# Tuning a minibinder against a YdhG-like protein

Target, a YdhG-like domain-containing protein from Rhodobacterales: MARFDTHDAYLASLPDDQRAALETLRAQIRAAAPEADEMFSYGIPAFRVGPGKGPGKRPGKGKVLVGYAAMKQHCGFYVFEGDLVGRFADRLAAFSIAQGAVRFTPDHPIPAALVAQMVAARRAKIG

Starting minibinder, 65 residues: DILRLVDDIFDRILNSFNKEENPSEDIKRRYYRTYRRYMRGGDDLERIYREFREVLEEVEREMRQ

A model of the two together, with the target as the first chain:
Amino acid sequence: MARFDTHDAYLASLPDDQRAALETLRAQIRAAAPEADEMFSYGIPAFRVGPGKGPGKRPGKGKVLVGYAAMKQHCGFYVFEGDLVGRFADRLAAFSIAQGAVRFTPDHPIPAALVAQMVAARRAKIG
Amino acid sequence: DILRLVDDIFDRILNSFNKEENPSEDIKRRYYRTYRRYMRGGDDLERIYREFREVLEEVEREMRQ
């Protein structure tokens, strides 16, 4: 099994439809949190806000912000916080949701505005 | 549906790992072994589910401590 050092390498390994959908999500996350650095969290591509970054940030530890993954039956958008996904449940009615994650497919992506709102909410929460 | 169960438990593990901040090395090793099998495909999904469930149970026990 291939191990990936970068988001580019991870995405290049995917079928075309998943790659295109996740490249779009990656771009949406980068636009919503330009200070975040790309990294891997427990095998999936993710974004981390380092110490001292972000609005109102106290000096201290960086945190994993959000992530994404290609799964066997869907793509996942991970905010790593079940309460946060629950706050958006009404707007996520057309999607399958899990604790800390939203599931979508390439032909039914999460709306860009909703991605931005969820990234902002996660960003605010991790302080 | 076994695929649905595997997907659900995987998402719960990731959520827990990001709360735990630093799961034990044994838990991480077991997770990565099972994760690689799952991503490779062709494996017994019931075994994958069982192995992930054991990981989740161990992580949740550590969170209580």

The site combined target strand residues, including Ile44, Tyr78 and Arg103, with loops bearing Tyr42, Met71, Phe80 and Gln99. The binder's first helix ran past Gln73, Tyr78 and Phe80, while its second met Tyr42, Gly43 and Met71. All structures and outcomes here were computed by modelling, not measured. Each variant was built on and compared with the current lead, initially the starting design.

## Variant 1

Tyrosine in place of Phe10, glutamate in place of Lys19 and methionine in place of Tyr31 gave a far worse predicted binder, with no reliable pose. Phe10 had rested against target Met71, and Tyr31 had hydrogen-bonded to the backbone of target Tyr42. Disturbing either might have mattered.

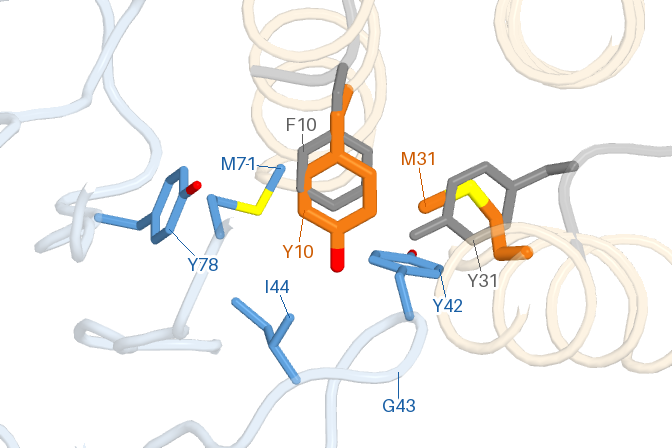
Tyr10 and Met31 near target Tyr42 and Met71, with old side chains gray, new ones orange and target residues blue. Each close-up shows one of several predicted models, with close polar atoms joined by dashes; the discussion ignores those that don't recur across predictions.

## Variant 2

With methionine in place of both Glu21 and Arg36, binding was expected to decrease. Position 21 stayed off the interface, and position 36 still touched target Met1. The binder's Pro23 lost contact with target Tyr42, but the cause of the decline was unclear.

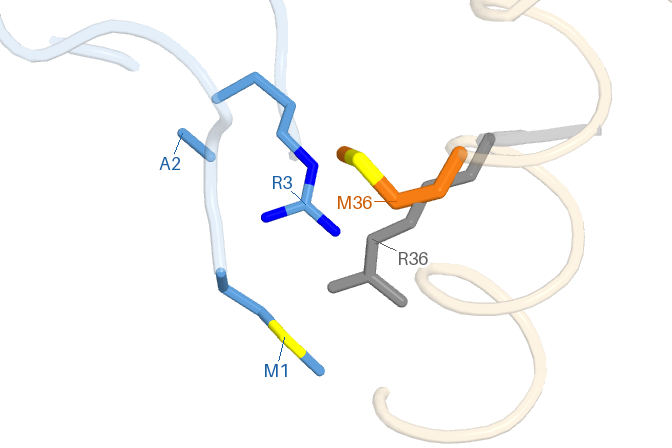
Met36 near target Met1, Ala2 and Arg3.

## Variant 3

Histidine in place of Asn18 was predicted to be neutral for binding. The ring kept asparagine's contact with target Phe80, reached target Tyr42 and Val64, and hydrogen-bonded to target Ser41. Extra contacts alone did not earn it the lead.

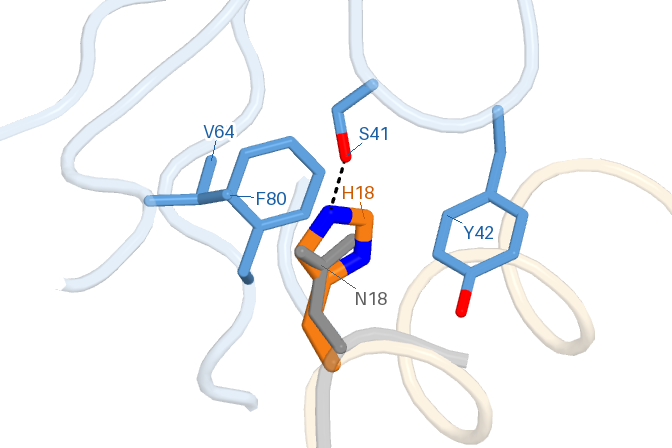
His18 among target Ser41, Tyr42, Val64 and Phe80.

## Variant 4

With leucine in place of Asp11 and isoleucine in place of Asn15, the modelled interface bound no differently. Leu11 traded a hydrogen bond to target Tyr78 and a salt bridge to target Arg103 for nonpolar packing. Ile15 gave up a backbone hydrogen bond to target Glu81 but reached target Phe80. The binder's Asp7 picked up Arg103, perhaps compensating.

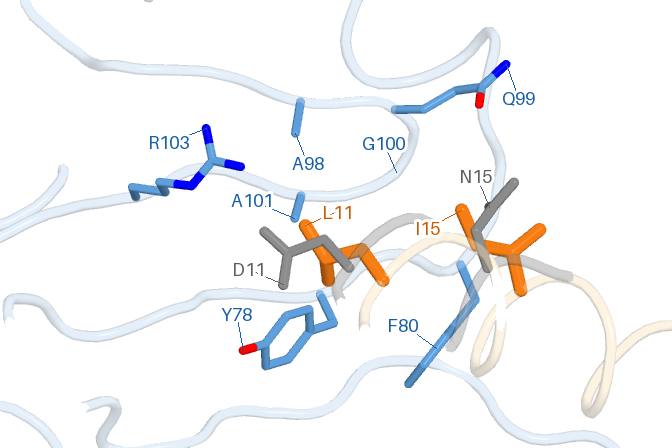
Leu11 and Ile15 near target Tyr78, Phe80, Gln99 and Arg103.

## Variant 5

Serine in place of Glu21 and isoleucine in place of Tyr38 made a much poorer predicted binder that could not be placed confidently. Glu21 had made no stable contact, whereas Tyr38 had lain against target Met71 and Lys72. Isoleucine's branching suits helices less well, a possible but untested explanation.

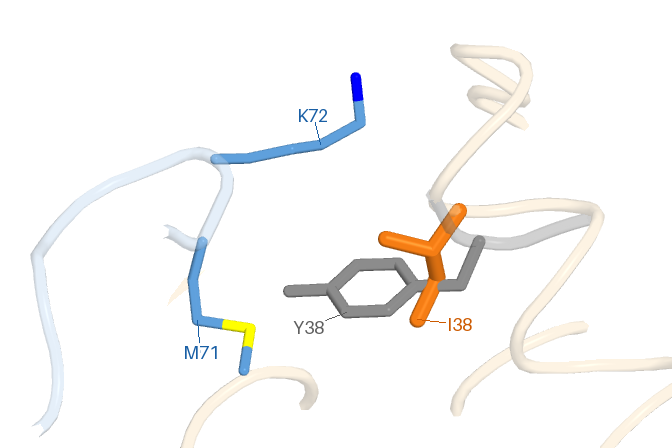
Ile38 near target Met71 and Lys72.

## Variant 6

With glutamine in place of Leu3 and histidine in place of Asn18, binding was expected to increase, and this became the current lead. His18 repeated its earlier contacts, while Gln3 lay against target Gln73, as leucine had. Since histidine alone had been neutral, glutamine apparently contributed, perhaps by suiting that polar neighbor, though it was never tried alone.

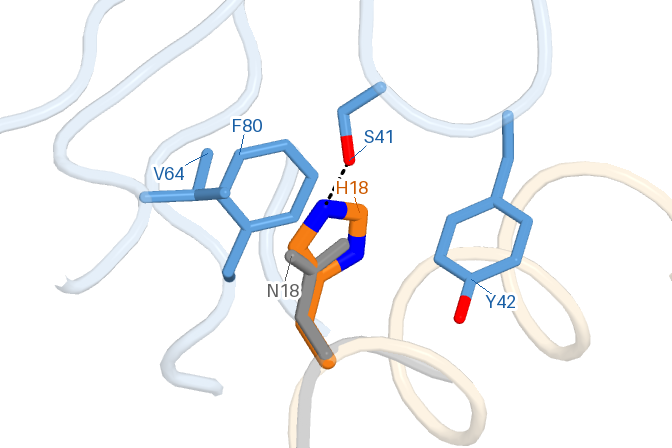
His18 beside target Ser41, Tyr42, Val64 and Phe80.

## Variant 7

Valine in place of Phe10, serine in place of Asp11 and proline in place of Asn15 were predicted to be strongly destabilizing for binding, leaving no dependable pose. The side chains facing target Met71, Tyr78 and Arg103 shrank, and proline tends to break helices. Any of these could have been responsible.

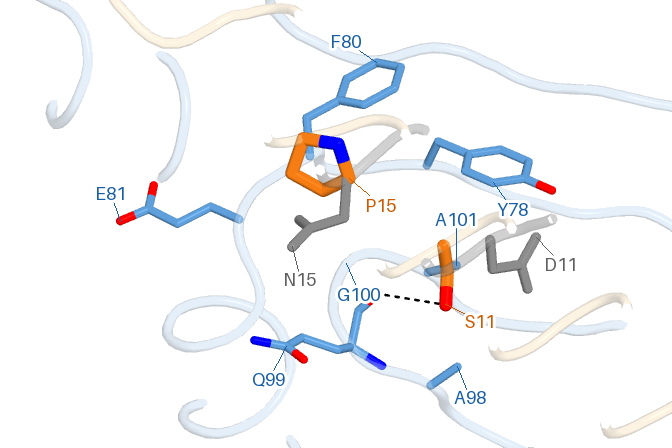
Ser11 and Pro15 near target Tyr78, Phe80 and Gln99.

## Variant 8

With glutamate in place of Asp11, tyrosine in place of Arg12 and tryptophan in place of Tyr38, the modelled interface bound about as well. Glutamate preserved the acidic link to target Tyr78 and Arg103. Tyr12 gained packing against target Gln99, while Trp38 kept target Met71 but lost Lys72. The lead was unchanged.

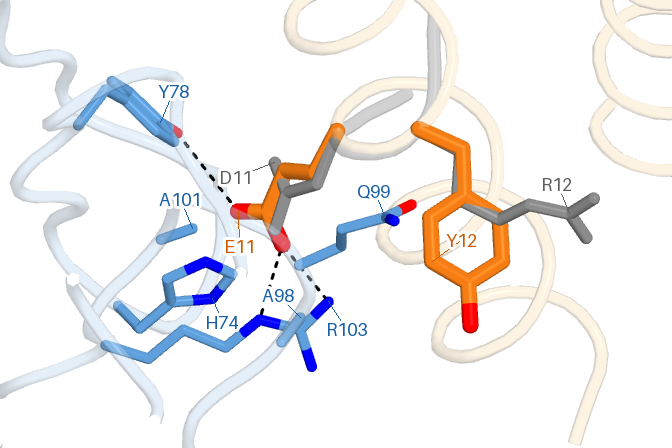
Glu11 and Tyr12 near target Tyr78, Gln99 and Arg103.

## Variant 9

Leucine in place of Phe17 gave a better predicted binder and was carried forward. Both side chains touched target Tyr42, and the binder's Pro23 actually lost its packing there. The gain presumably reflected fit, with a smaller hydrophobic group sitting more comfortably against the tyrosine ring.

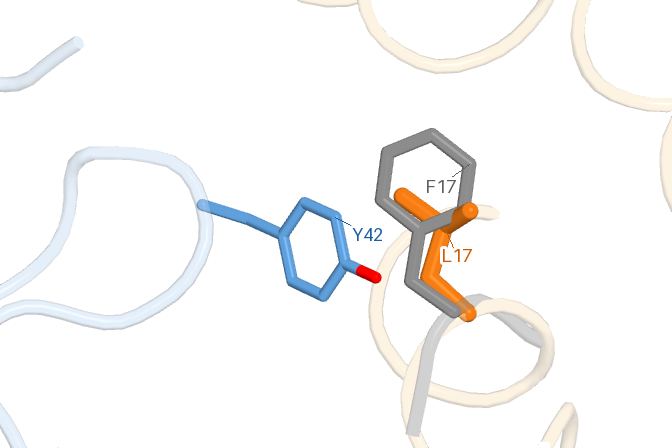
Leu17 against target Tyr42.

## Variant 10

With leucine in place of Asn15, binding was expected to fall. Leucine reached target Phe80 and Gly100 but forfeited asparagine's hydrogen bond to target Gln99. Hydrogen bonds from the binder's Tyr32 and Tyr38 also vanished, suggesting that this setting accommodated the leucine poorly.

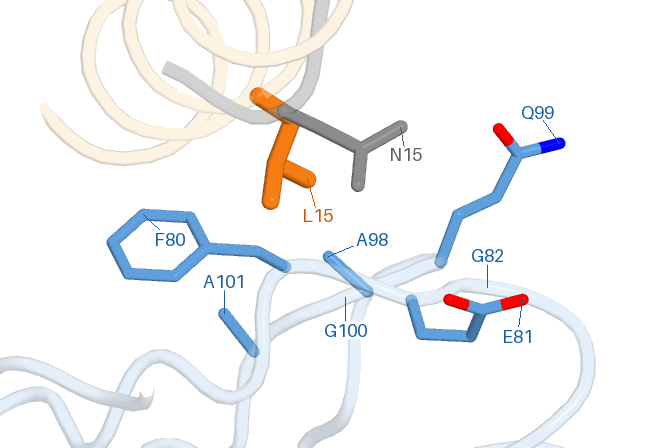
Leu15 near target Phe80, Gln99 and Gly100.

## Variant 11

Leucine in place of Asn15, phenylalanine in place of Tyr35 and leucine in place of Tyr38 were predicted to stabilize binding, and all entered the current lead. Leu15 lay against target Phe80, Glu81 and Gln99. Phe35 lost the hydrogen bond to target Gly43 but gained nonpolar contact with target Ile44, while Leu38 only grazed target Met71.

Because Leu15 alone had been unfavorable, one or both second-helix substitutions evidently made the difference, possibly by letting the helices settle differently.

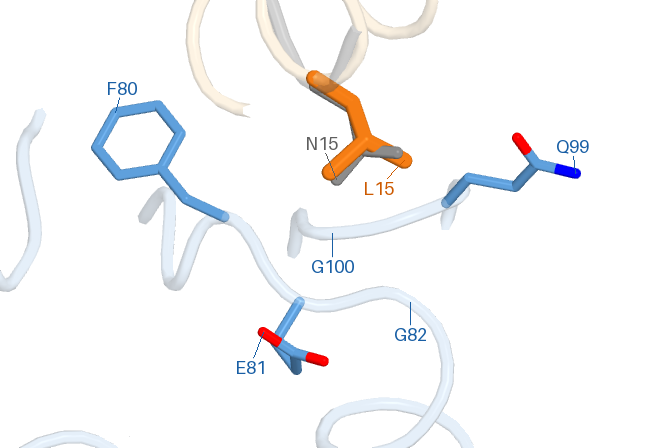
Leu15 beside target Phe80, Glu81 and Gln99.

## Variant 12

With serine in place of Arg12, isoleucine in place of Tyr32 and histidine in place of Phe35, the modelled interface bound worse. Ile32 lost the backbone hydrogen bond and most of the packing with target Tyr42, and the more polar His35 no longer reached target Ile44. Thinner packing was a plausible cause, while Ser12 merely brushed target Gln99.

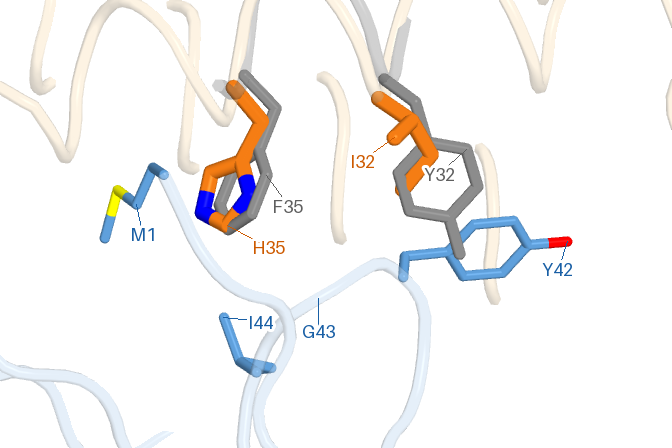
His35 and Ile32 near target Tyr42, Gly43 and Ile44.

## Variant 13

Aspartate in place of Asn22 and leucine in place of Lys28 brought no predicted change in binding. Position 22 remained off the interface. Leucine met target Tyr42 as lysine had, suggesting that this contact did not need a charge.

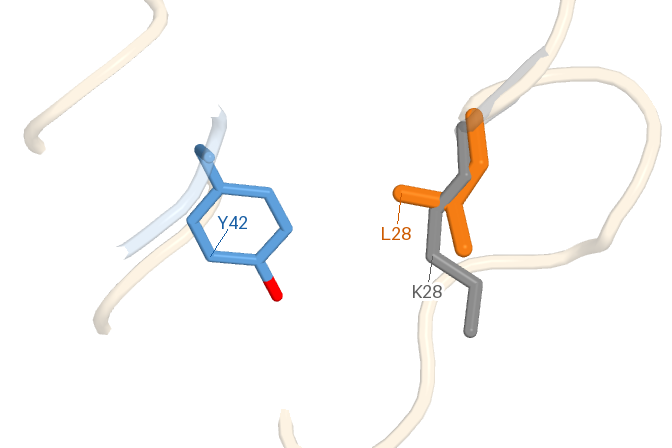
Leu28 against target Tyr42.

## Variant 14

With leucine in place of Asp8, asparagine in place of Leu17 and alanine in place of Met39, binding was expected to drop sharply, and no trustworthy pose emerged. The original residues had supplied a salt bridge to target Arg103 and hydrophobic contact with target Tyr42 and Met71. Their separate contributions could not be resolved.

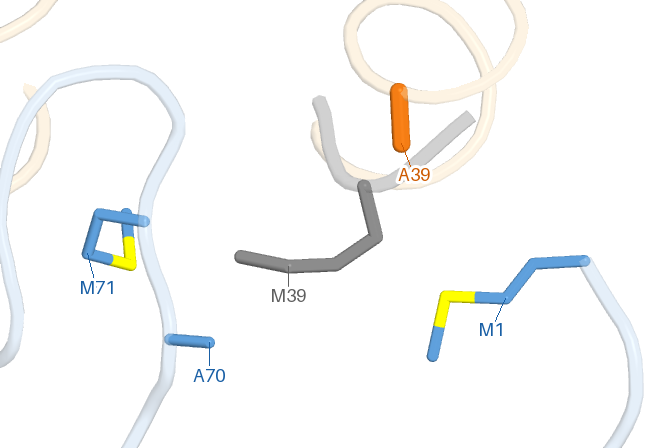
Ala39 near target Met1, Ala70 and Met71, with the variant overlaid on the earlier design's pose.

## Variant 15

Serine in place of Asp1, glycine in place of Glu21 and aspartate in place of Asn22 were predicted to be neutral and were not kept. None of these loop positions had engaged the target steadily, and afterwards only Asp22 skimmed target Tyr42.

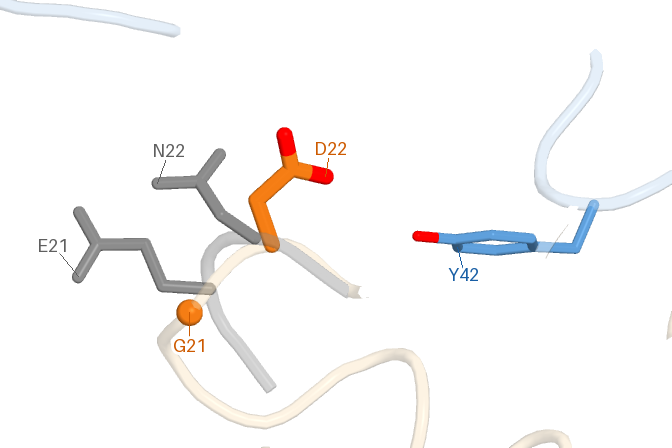
Asp22 and Gly21 near target Tyr42.

## Variant 16

With tyrosine in place of Leu17, the modelled interface bound far worse. The residue still touched target Tyr42, so the contacts alone did not explain the loss. Leucine had also outperformed phenylalanine here, suggesting limited room for a ring and still less tolerance for an added hydroxyl.

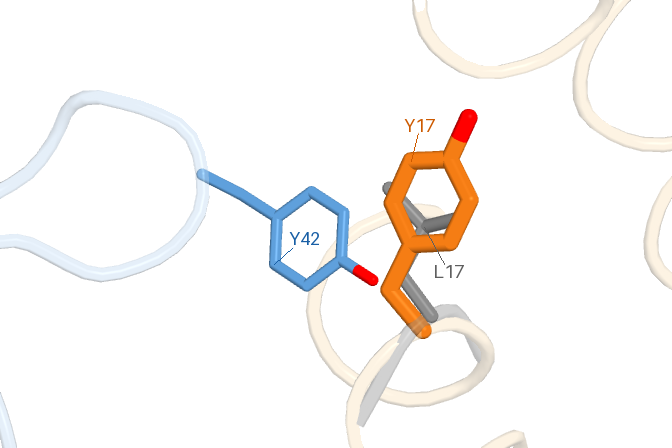
Tyr17 against target Tyr42.

## Variant 17

Arginine in place of Lys19 and asparagine in place of Arg40 left predicted binding unchanged. Neither position held a lasting contact with the target before or after, consistent with their indifference to these polar replacements.

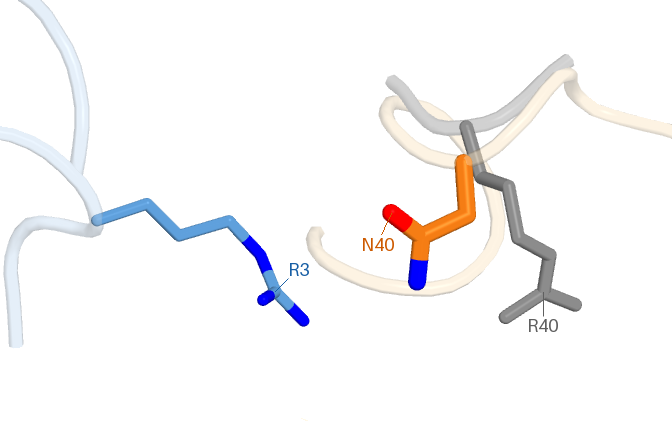
Asn40 and target Arg3.

## Variant 18

With glutamate in place of Arg12 and phenylalanine in place of Tyr31, binding was expected to stay level. Position 12 remained out of contact. Phe31 kept its ring against target Tyr42 but lost the backbone hydrogen bond, as did the binder's Tyr32. New packing elsewhere, including binder Phe35 against target Met71, may have compensated.

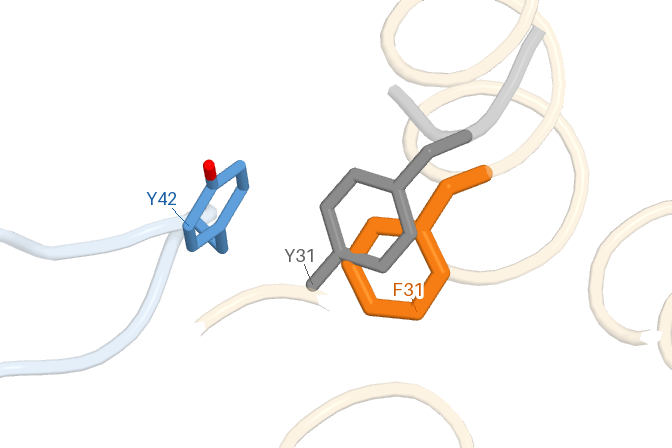
Phe31 against target Tyr42.

## Variant 19

Arginine in place of Gln3, asparagine in place of Leu15 and valine in place of Pro23 were predicted to be neutral. Arg3 met target Lys72 instead of Gln73, and Val23 stayed marginal. Asn15 exchanged packing on target Phe80 for a backbone hydrogen bond to target Glu81, suggesting that leucine was not essential.

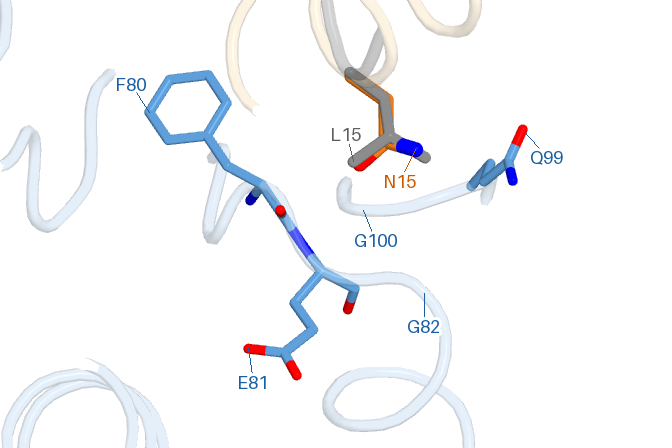
Asn15 near target Phe80, Glu81 and Gln99.

## What this target wants from a binder

The best design was variant 11, carrying Gln3, Leu15, Leu17, His18, Phe35 and Leu38. It was predicted to bind far better than the start, with a confidently modelled interface.

Final sequence: DIQRLVDDIFDRILLSLHKEENPSEDIKRRYYRTFRRLMRGGDDLERIYREFREVLEEVEREMRQ

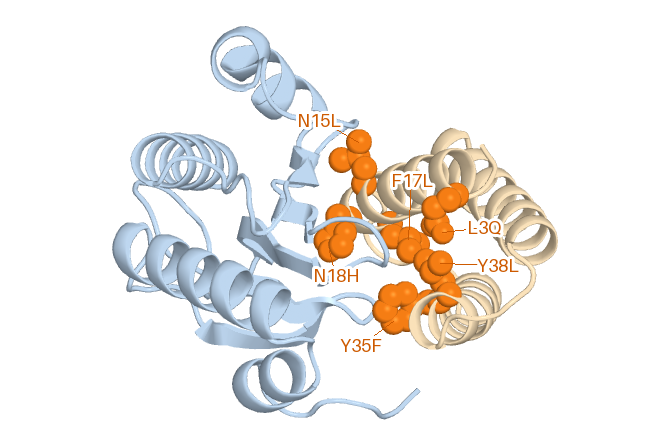
The final complex, with the target pale blue, the binder pale orange and side chains differing from the start as orange spheres.

The predictions favor surrounding target Tyr42 with a compact hydrophobic residue at binder position 17, rings at 31 and 32, and histidine at 18, which also reaches target Ser41 and Phe80. Along the same face, the best design used Phe35 against target Ile44, and Phe10 and Met39 against target Met71. Acids at 8 and 11 complement target Arg103, although the one at 11 was replaceable in one combination.

Some preferences depend on context. Gln3 was favored alongside His18, and Leu15 only alongside Phe35 and Leu38, with asparagine remaining a workable alternative at 15.

The predictions most clearly argue against aromatic residues at 17, especially tyrosine. Less specifically, they warn against proline in the first helix and against combinations that remove packing on target Tyr42, Ile44 or Met71. Changes at peripheral binder positions such as 1, 19, 22 and 40 offered no predicted gain.